User: The target is a PH domain-containing protein from Poales. Where does this nanobody sit on it?

Target: MDGYHHHHHHHGGSGGGGYVTPGYAPPGARYDGGLPPQPTVRIFCKANENYSLAVRDGHVVLATANPNDDYQHWIKDMRHSTSVKDEEGYPAFALINKVTGQALKHSLGQSHPVRAVPYNPQVLDESVLWTESRDVGHGFRCIRMVNNIYLNFDAFHGDKDHGGVHDGTSLVLWKWCEGDNQRWKIERTTWWRFYSDLSPSMACYYMYAAAAALPE

Starting nanobody: QVQLQESGGGLVQAGESLRLSCAASGGTSSIQAMGWFRQAPGKEREFVASIWVLIGSTYAMDFVKGRFTISRDNSKNTLYLQMNSLKPEDTAVYYCAAMLISGDIRKPENYDYWGQGTQVTVSS

Folding the sequences together gives this model.
Amino acid sequence: MDGYHHHHHHHGGSGGGGYVTPGYAPPGARYDGGLPPQPTVRIFCKANENYSLAVRDGHVVLATANPNDDYQHWIKDMRHSTSVKDEEGYPAFALINKVTGQALKHSLGQSHPVRAVPYNPQVLDESVLWTESRDVGHGFRCIRMVNNIYLNFDAFHGDKDHGGVHDGTSLVLWKWCEGDNQRWKIERTTWWRFYSDLSPSMACYYMYAAAAALPE
Amino acid sequence: QVQLQESGGGLVQAGESLRLSCAASGGTSSIQAMGWFRQAPGKEREFVASIWVLIGSTYAMDFVKGRFTISRDNSKNTLYLQMNSLKPEDTAVYYCAAMLISGDIRKPENYDYWGQGTQVTVSS
Repeated sequence: MDGYHHHHHHHGGSGGGGYVTPGYAPPGARYDGGLPPQPTVRIFCKANENYSLAVRDGHVVLATANPNDDYQHWIKDMRHSTSVKDEEGYPAFALINKVTGQALKHSLGQSHPVRAVPYNPQVLDESVLWTESRDVGHGFRCIRMVNNIYLNFDAFHGDKDHGGVHDGTSLVLWKWCEGDNQRWKIERTTWWRFYSDLSPSMACYYMYAAAAALPE
Repeated sequence: QVQLQESGGGLVQAGESLRLSCAASGGTSSIQAMGWFRQAPGKEREFVASIWVLIGSTYAMDFVKGRFTISRDNSKNTLYLQMNSLKPEDTAVYYCAAMLISGDIRKPENYDYWGQGTQVTVSS
């Protein structure tokens, strides 16, 4: 019984996540002259999941959830995730608006709005890098500054004492206060609807690319 | 100044393919996005597909998904549009465009530089 081959130099697939060209294509996948659209994520706050993070008029807000509103779609850019981690060891990522190409940037501090700014992935800029915490209940996590995990995403005045999250609620950074307005979920877009008419090899390719764009 | 030169248009039969090219020259390091628009006779200019140059992500309209694919050769500053399964409804002048300041990638008013256009005609 030959159960072991000592050869298998893993080539260290250092490919990236949700970029123009996927970092990996499955065997047998072929399309003439190009690639299908990149997978995206949508971002929800536990305080009210009927709203999703969007860019509106240059501001980062929670908007009435609409999966067909591409301003609510983000590219989770993992190209720095192996080289940049937070102090707890979680991998860093950028969040890029699908429509505007802008990255979410660290605010000026607690209570100040998170901004959307031009993004250059070829330059390491930690001010556009975030990490997800461990699970803080039922699949929700904190989204924190990579270089200061004590400031995290906060739906401004989105707690019940301030009337909850509504259309137009601003995204700010705040210290962790255990509020539902600080608990977030990054959800992949539904891939199987895009892949229903594709060959099996192309469907595998898109599912692989989507997995590479997700945390962990 | 950025200059854009399209090529690859022509007359084809329905079901055939064409590949459009757009060579960018001049101050290309400031380009945030490049893309393709089209204009059929009597219609307004219509967004087709674009790419965020540095990020590499692409955006295409639903009416061309699965048929058209946008790509870019980083070493040549050249944008491509691979158009497969062409239909008579795809007949139009196709324009290459470049965006210097980030904005809604679908809106022609956000693009600062335009090529002269290349005609694509799809006969039935």

Advisor: It covers a patch of loops and strands around target residues K98 to G101. In the binder's CDR2, W52 hydrogen-bonds to the backbone of target K98, and Y59 to target D70. In CDR3, D104 hydrogen-bonds to target Y71, and I105 pairs backbones with target V99. Numbering is sequential along each chain, without an antibody scheme. Every structure and binding verdict here is computed, not measured.

User: What does I101E do in the first round?

Advisor: I101E gives a predicted gain and becomes the incumbent. Neither side chain at this CDR3 position holds a steady target contact, so although the pose shifts, the contacts don't explain the gain.

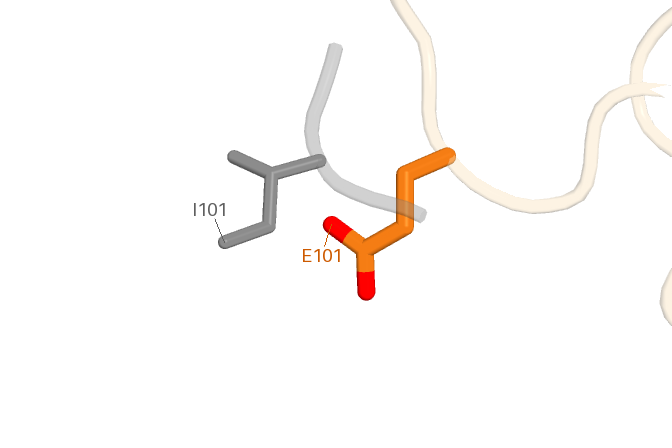
I101E, with no target residue near enough to draw; close-ups show old side chains in gray, new ones in orange and target residues in blue. In every panel, a dashed line is a polar contact in that particular model; the description keeps to bonds found in a majority of the models.

User: What about L54F/G103N?

Advisor: Predicted affinity rises with L54F/G103N, and both edits carry forward. In CDR2, F54 lies against target N120 and P121, as leucine does. In CDR3, N103 only grazes target V99 and T100, like glycine. Binder I55 meets target I96 but loses its backbone hydrogen bond to target R79, while binder S102 gains one to target Q102. An aromatic ring may suit the proline surface, but neither edit can be credited alone.

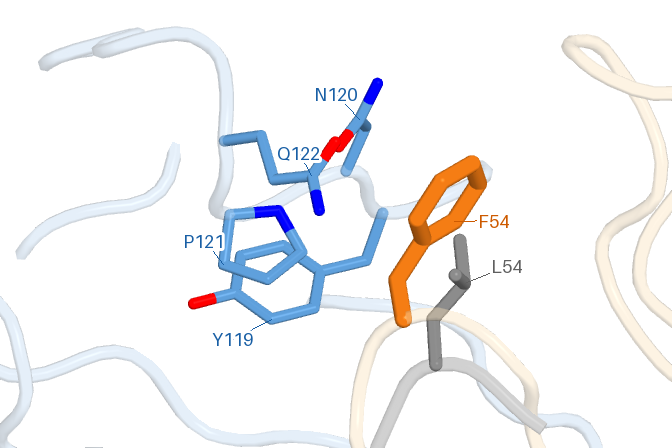
L54F beside target Y119, N120, P121 and Q122.

User: And Y59F?

Advisor: Y59F leaves predicted affinity about level, so the incumbent stays. The CDR2 ring still rests against target D70 and K98, but removing the hydroxyl removes the hydrogen bond to D70. That bond appears dispensable.

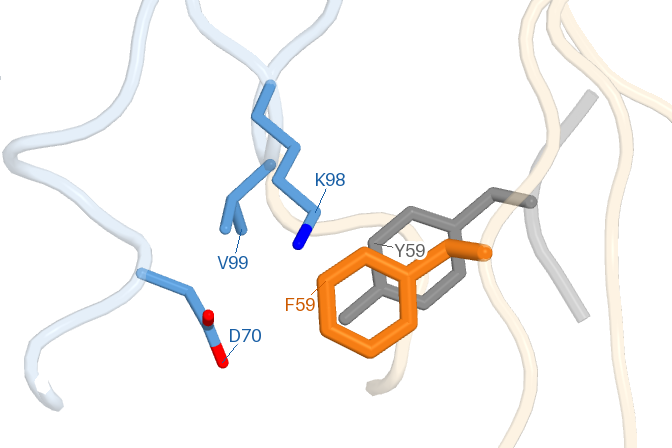
Y59F with target D70, K98 and V99.

User: How does I55S fare?

Advisor: I55S brings a large predicted loss and is dropped. Isoleucine nestles against target I96 and Y119, whereas serine merely brushes target I75 and R79. The pose shifts, and binder F54, Y59 and S102 lose contacts too. A small polar group probably cannot fill this hydrophobic patch.

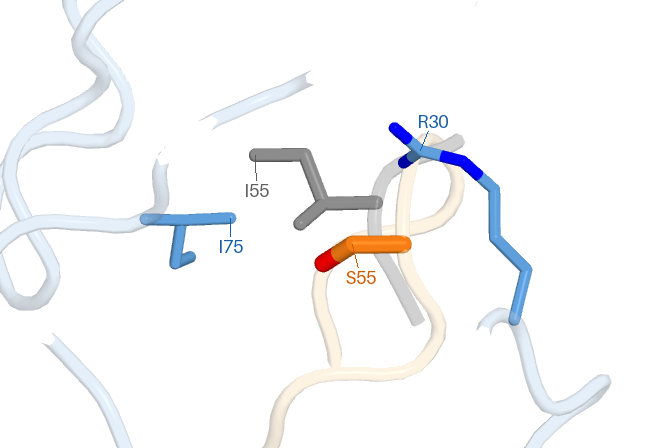
I55S near target R30 and I75, with the old binder laid onto the new pose.

User: What happens with R106N?

Advisor: Predicted affinity falls with R106N, so arginine stays. This CDR3 arginine leans on target V99, while asparagine finds no lasting contact in a shifted pose. The shorter side chain may lack the reach.

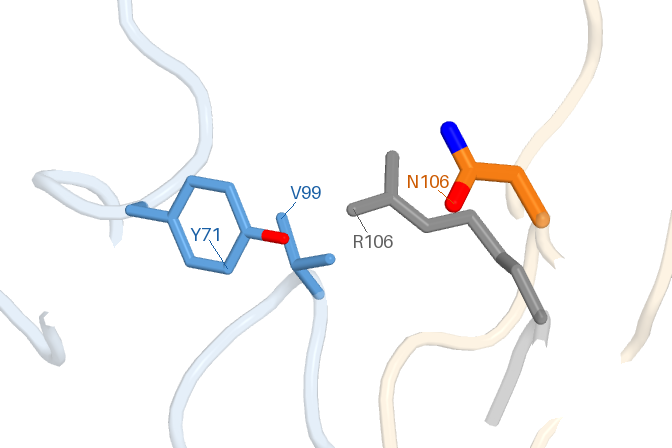
R106N with target Y71 and V99.

User: And S102V?

Advisor: S102V is a predicted loss and is set aside. Valine touches target Q102 and P118, but the pose moves and this CDR3 position loses its backbone hydrogen bond to Q102. Branching close to the backbone may disturb the loop's fit.

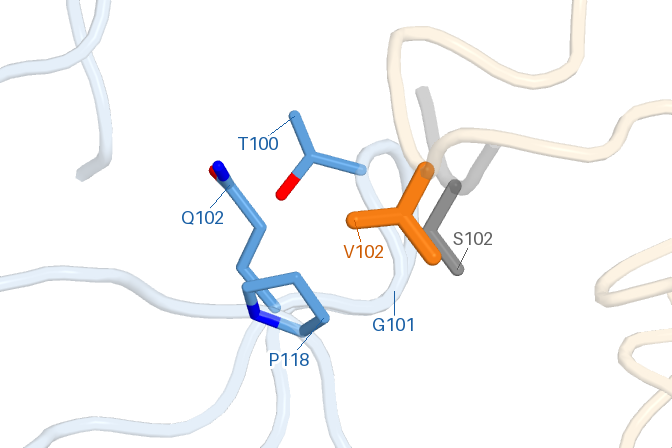
S102V among target T100, G101, Q102 and P118.

User: What about the combination S102V/N103Y?

Advisor: Predicted affinity decreases sharply with S102V/N103Y, and the incumbent stands. The binder cannot be placed reliably, so there are no new contacts to interpret. The loss exceeds that of S102V alone, suggesting that tyrosine, replacing an asparagine beside target V99 and T100, adds harm in this pairing.

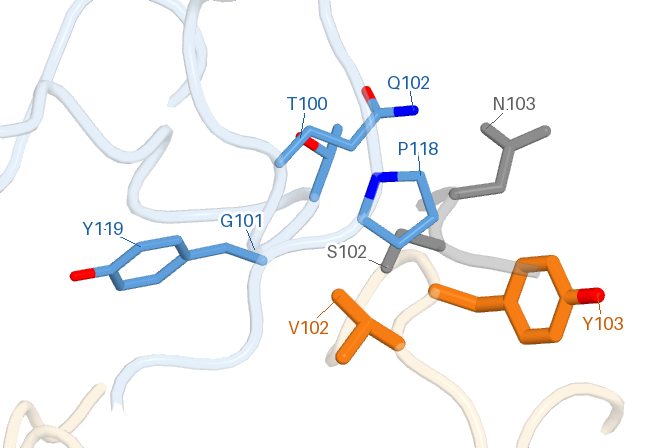
S102V/N103Y with target T100, G101, Q102, P118 and Y119.

User: What does N103R do?

Advisor: N103R makes no appreciable difference to predicted affinity, and asparagine stays. Both side chains only skim target V99 and T100, which may be why a long, charged replacement is tolerated.

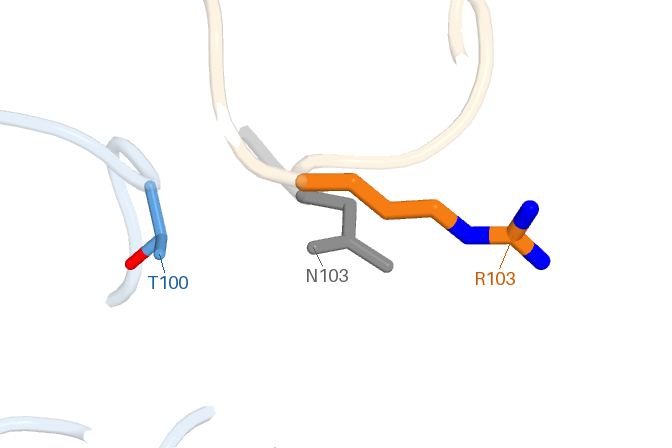
N103R beside target T100.

User: How does the round with G56S/Y59W go?

Advisor: G56S/Y59W yields a predicted loss, and neither edit is kept. Binder position 56 trades a faint touch on target L35 for one on Q38. Tryptophan lies against target K98 and V99, giving up tyrosine's contacts with D70. The shifted pose adds some contacts elsewhere but separates binder I55 from target I96 and Y119. The bigger ring may displace CDR2, though this round cannot separate the edits.

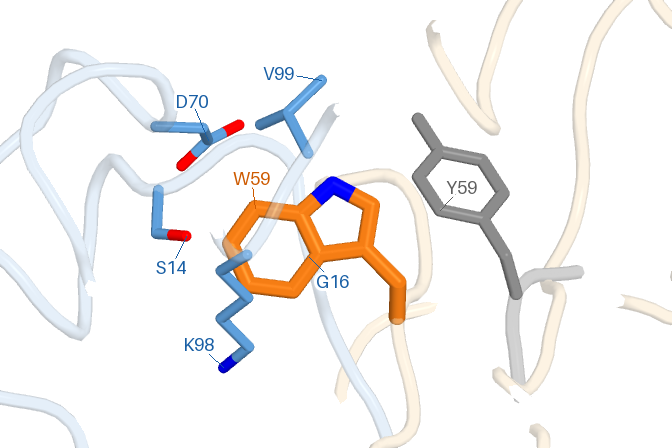
Y59W with target residues including D70, K98 and V99.

User: And I55G?

Advisor: Predicted affinity falls steeply with I55G, so isoleucine remains. Glycine loses the packing against target I96 and Y119 and only grazes target L35, P36 and Q38. New contacts from binder F54 and S102 apparently cannot compensate. Together with I55S, this suggests that the position needs hydrophobic bulk.

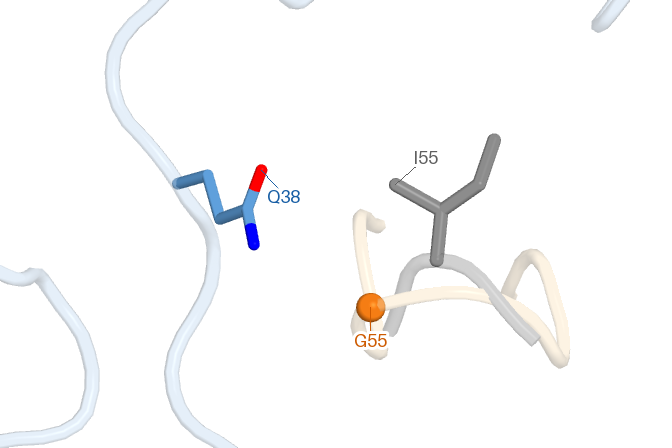
I55G near target Q38, with the old binder laid onto the new pose.

User: What about Q32S, in CDR1?

Advisor: Predicted affinity increases, and Q32S joins the incumbent. Glutamine brushes target P118 and Y119, while serine has no steady contact. Elsewhere, binder F54 gains a backbone hydrogen bond to target R79, binder E101 meets target P118, and binder S102 hydrogen-bonds to the backbone of target G101, though binder D104 leaves target V99. The smaller residue may let neighbouring loops settle closer.

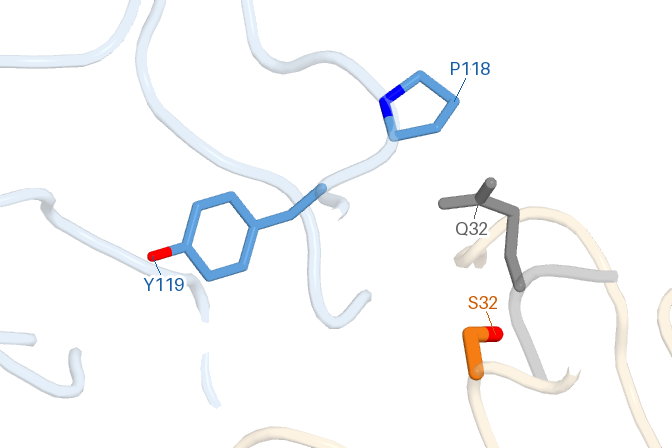
Q32S beside target P118 and Y119.

User: How does I105P compare?

Advisor: I105P causes a large predicted loss and is discarded. Proline still touches target V99, but the hydrogen bond between their backbones disappears. The pose shifts, and binder I55 and Y59 lose contacts. Proline's rigid ring and missing amide hydrogen probably prevent that backbone pairing.

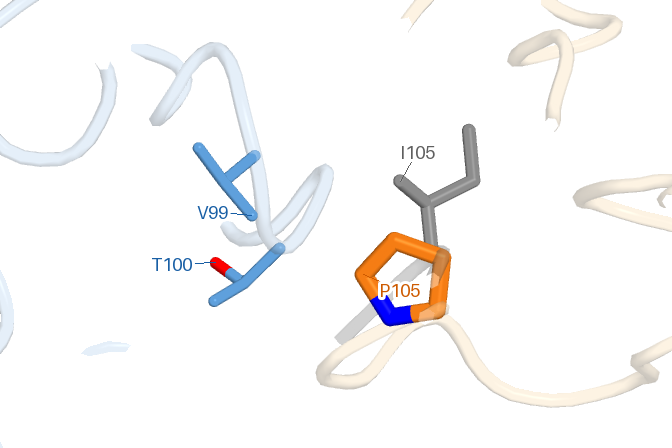
I105P with target V99 and T100.

User: And S102T?

Advisor: With S102T, predicted affinity decreases greatly, so serine stays. Threonine keeps the hydrogen bonds to the backbones of target G101 and Y119, but its own backbone no longer bonds to target Q102. In the shifted pose, binder I55 also leaves target I96 and Y119. Threonine branches like valine, which suggests there is little room for a branch here.

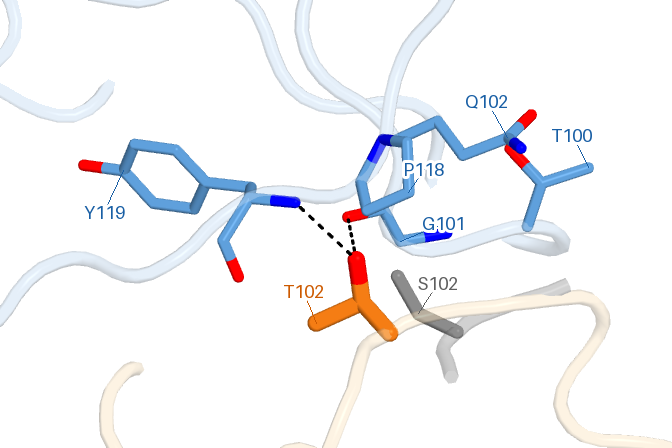
S102T among target T100, G101, Q102, P118 and Y119.

User: What does G56S do alone?

Advisor: Predicted affinity is essentially unchanged by G56S, and the incumbent holds. Glycine grazes target Q38, while serine settles against target L35. As the pose shifts, binder F54 replaces I55 against target Y119. This points to Y59W as the likelier cause of the earlier pair's loss, although the incumbent now also carries Q32S.

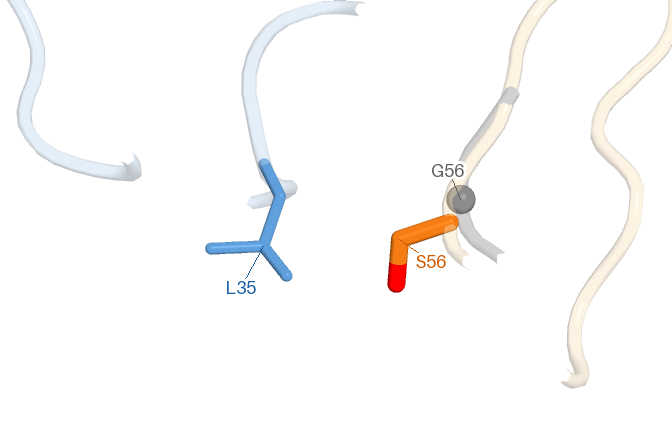
G56S beside target L35.

User: What about D104Y?

Advisor: D104Y produces a large predicted loss and is not kept. Aspartate hydrogen-bonds to target Y71, whereas the tyrosine variant has no trustworthy pose. A bulky ring may not fit where the short acidic group does, but no modelled contacts can confirm that.

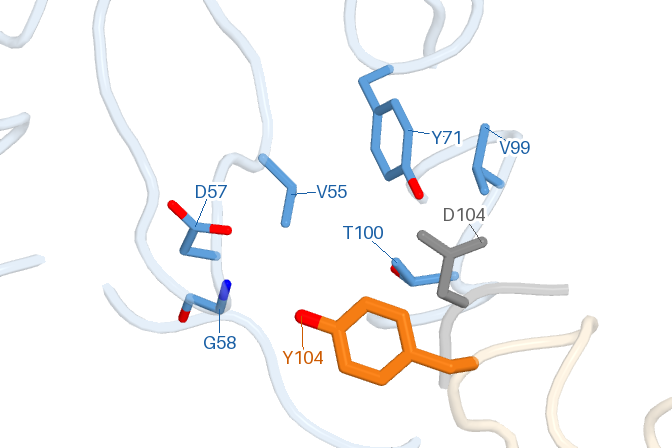
D104Y with target residues including Y71, V99 and T100.

User: Which design is best overall, and what does this target want?

Advisor: The best carries Q32S/L54F/I101E/G103N, a large predicted gain over the start, with a confidently modelled interface.

Final nanobody: QVQLQESGGGLVQAGESLRLSCAASGGTSSISAMGWFRQAPGKEREFVASIWVFIGSTYAMDFVKGRFTISRDNSKNTLYLQMNSLKPEDTAVYYCAAMLESNDIRKPENYDYWGQGTQVTVSS

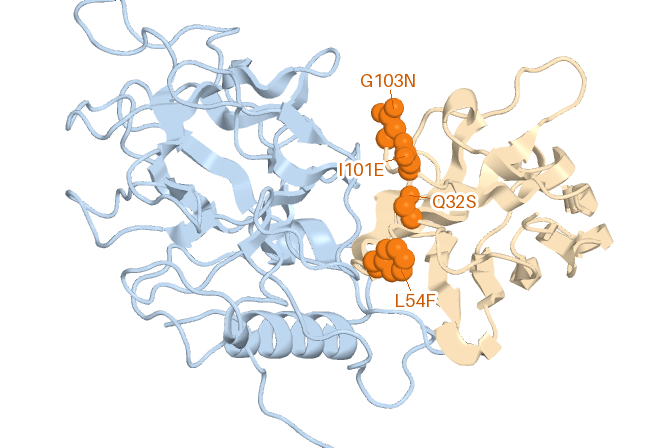
The final complex, with the target pale blue, the binder pale orange and side chains that differ from the start as orange spheres.

The predictions favor hydrophobic and aromatic side chains in CDR2: I55 against target I75, I96 and Y119, F54 against target P121 and Q122, and the unvaried W52 over target T100 and G101. Binder position 59 accepts tyrosine or phenylalanine.

In CDR3, they favor a close hydrogen-bonded fit: small, unbranched S102 at target G101 and Q102, I105 pairing backbones with target V99, and short, acidic D104 and long R106 both bonding to target Y71. Binder position 103 accepts asparagine or arginine, while binder S32 and E101 seem to help indirectly.

They disfavor shrinking binder residue 55, branching at 102, tyrosine at 104, proline at 105, asparagine at 106 and probably tryptophan at 59.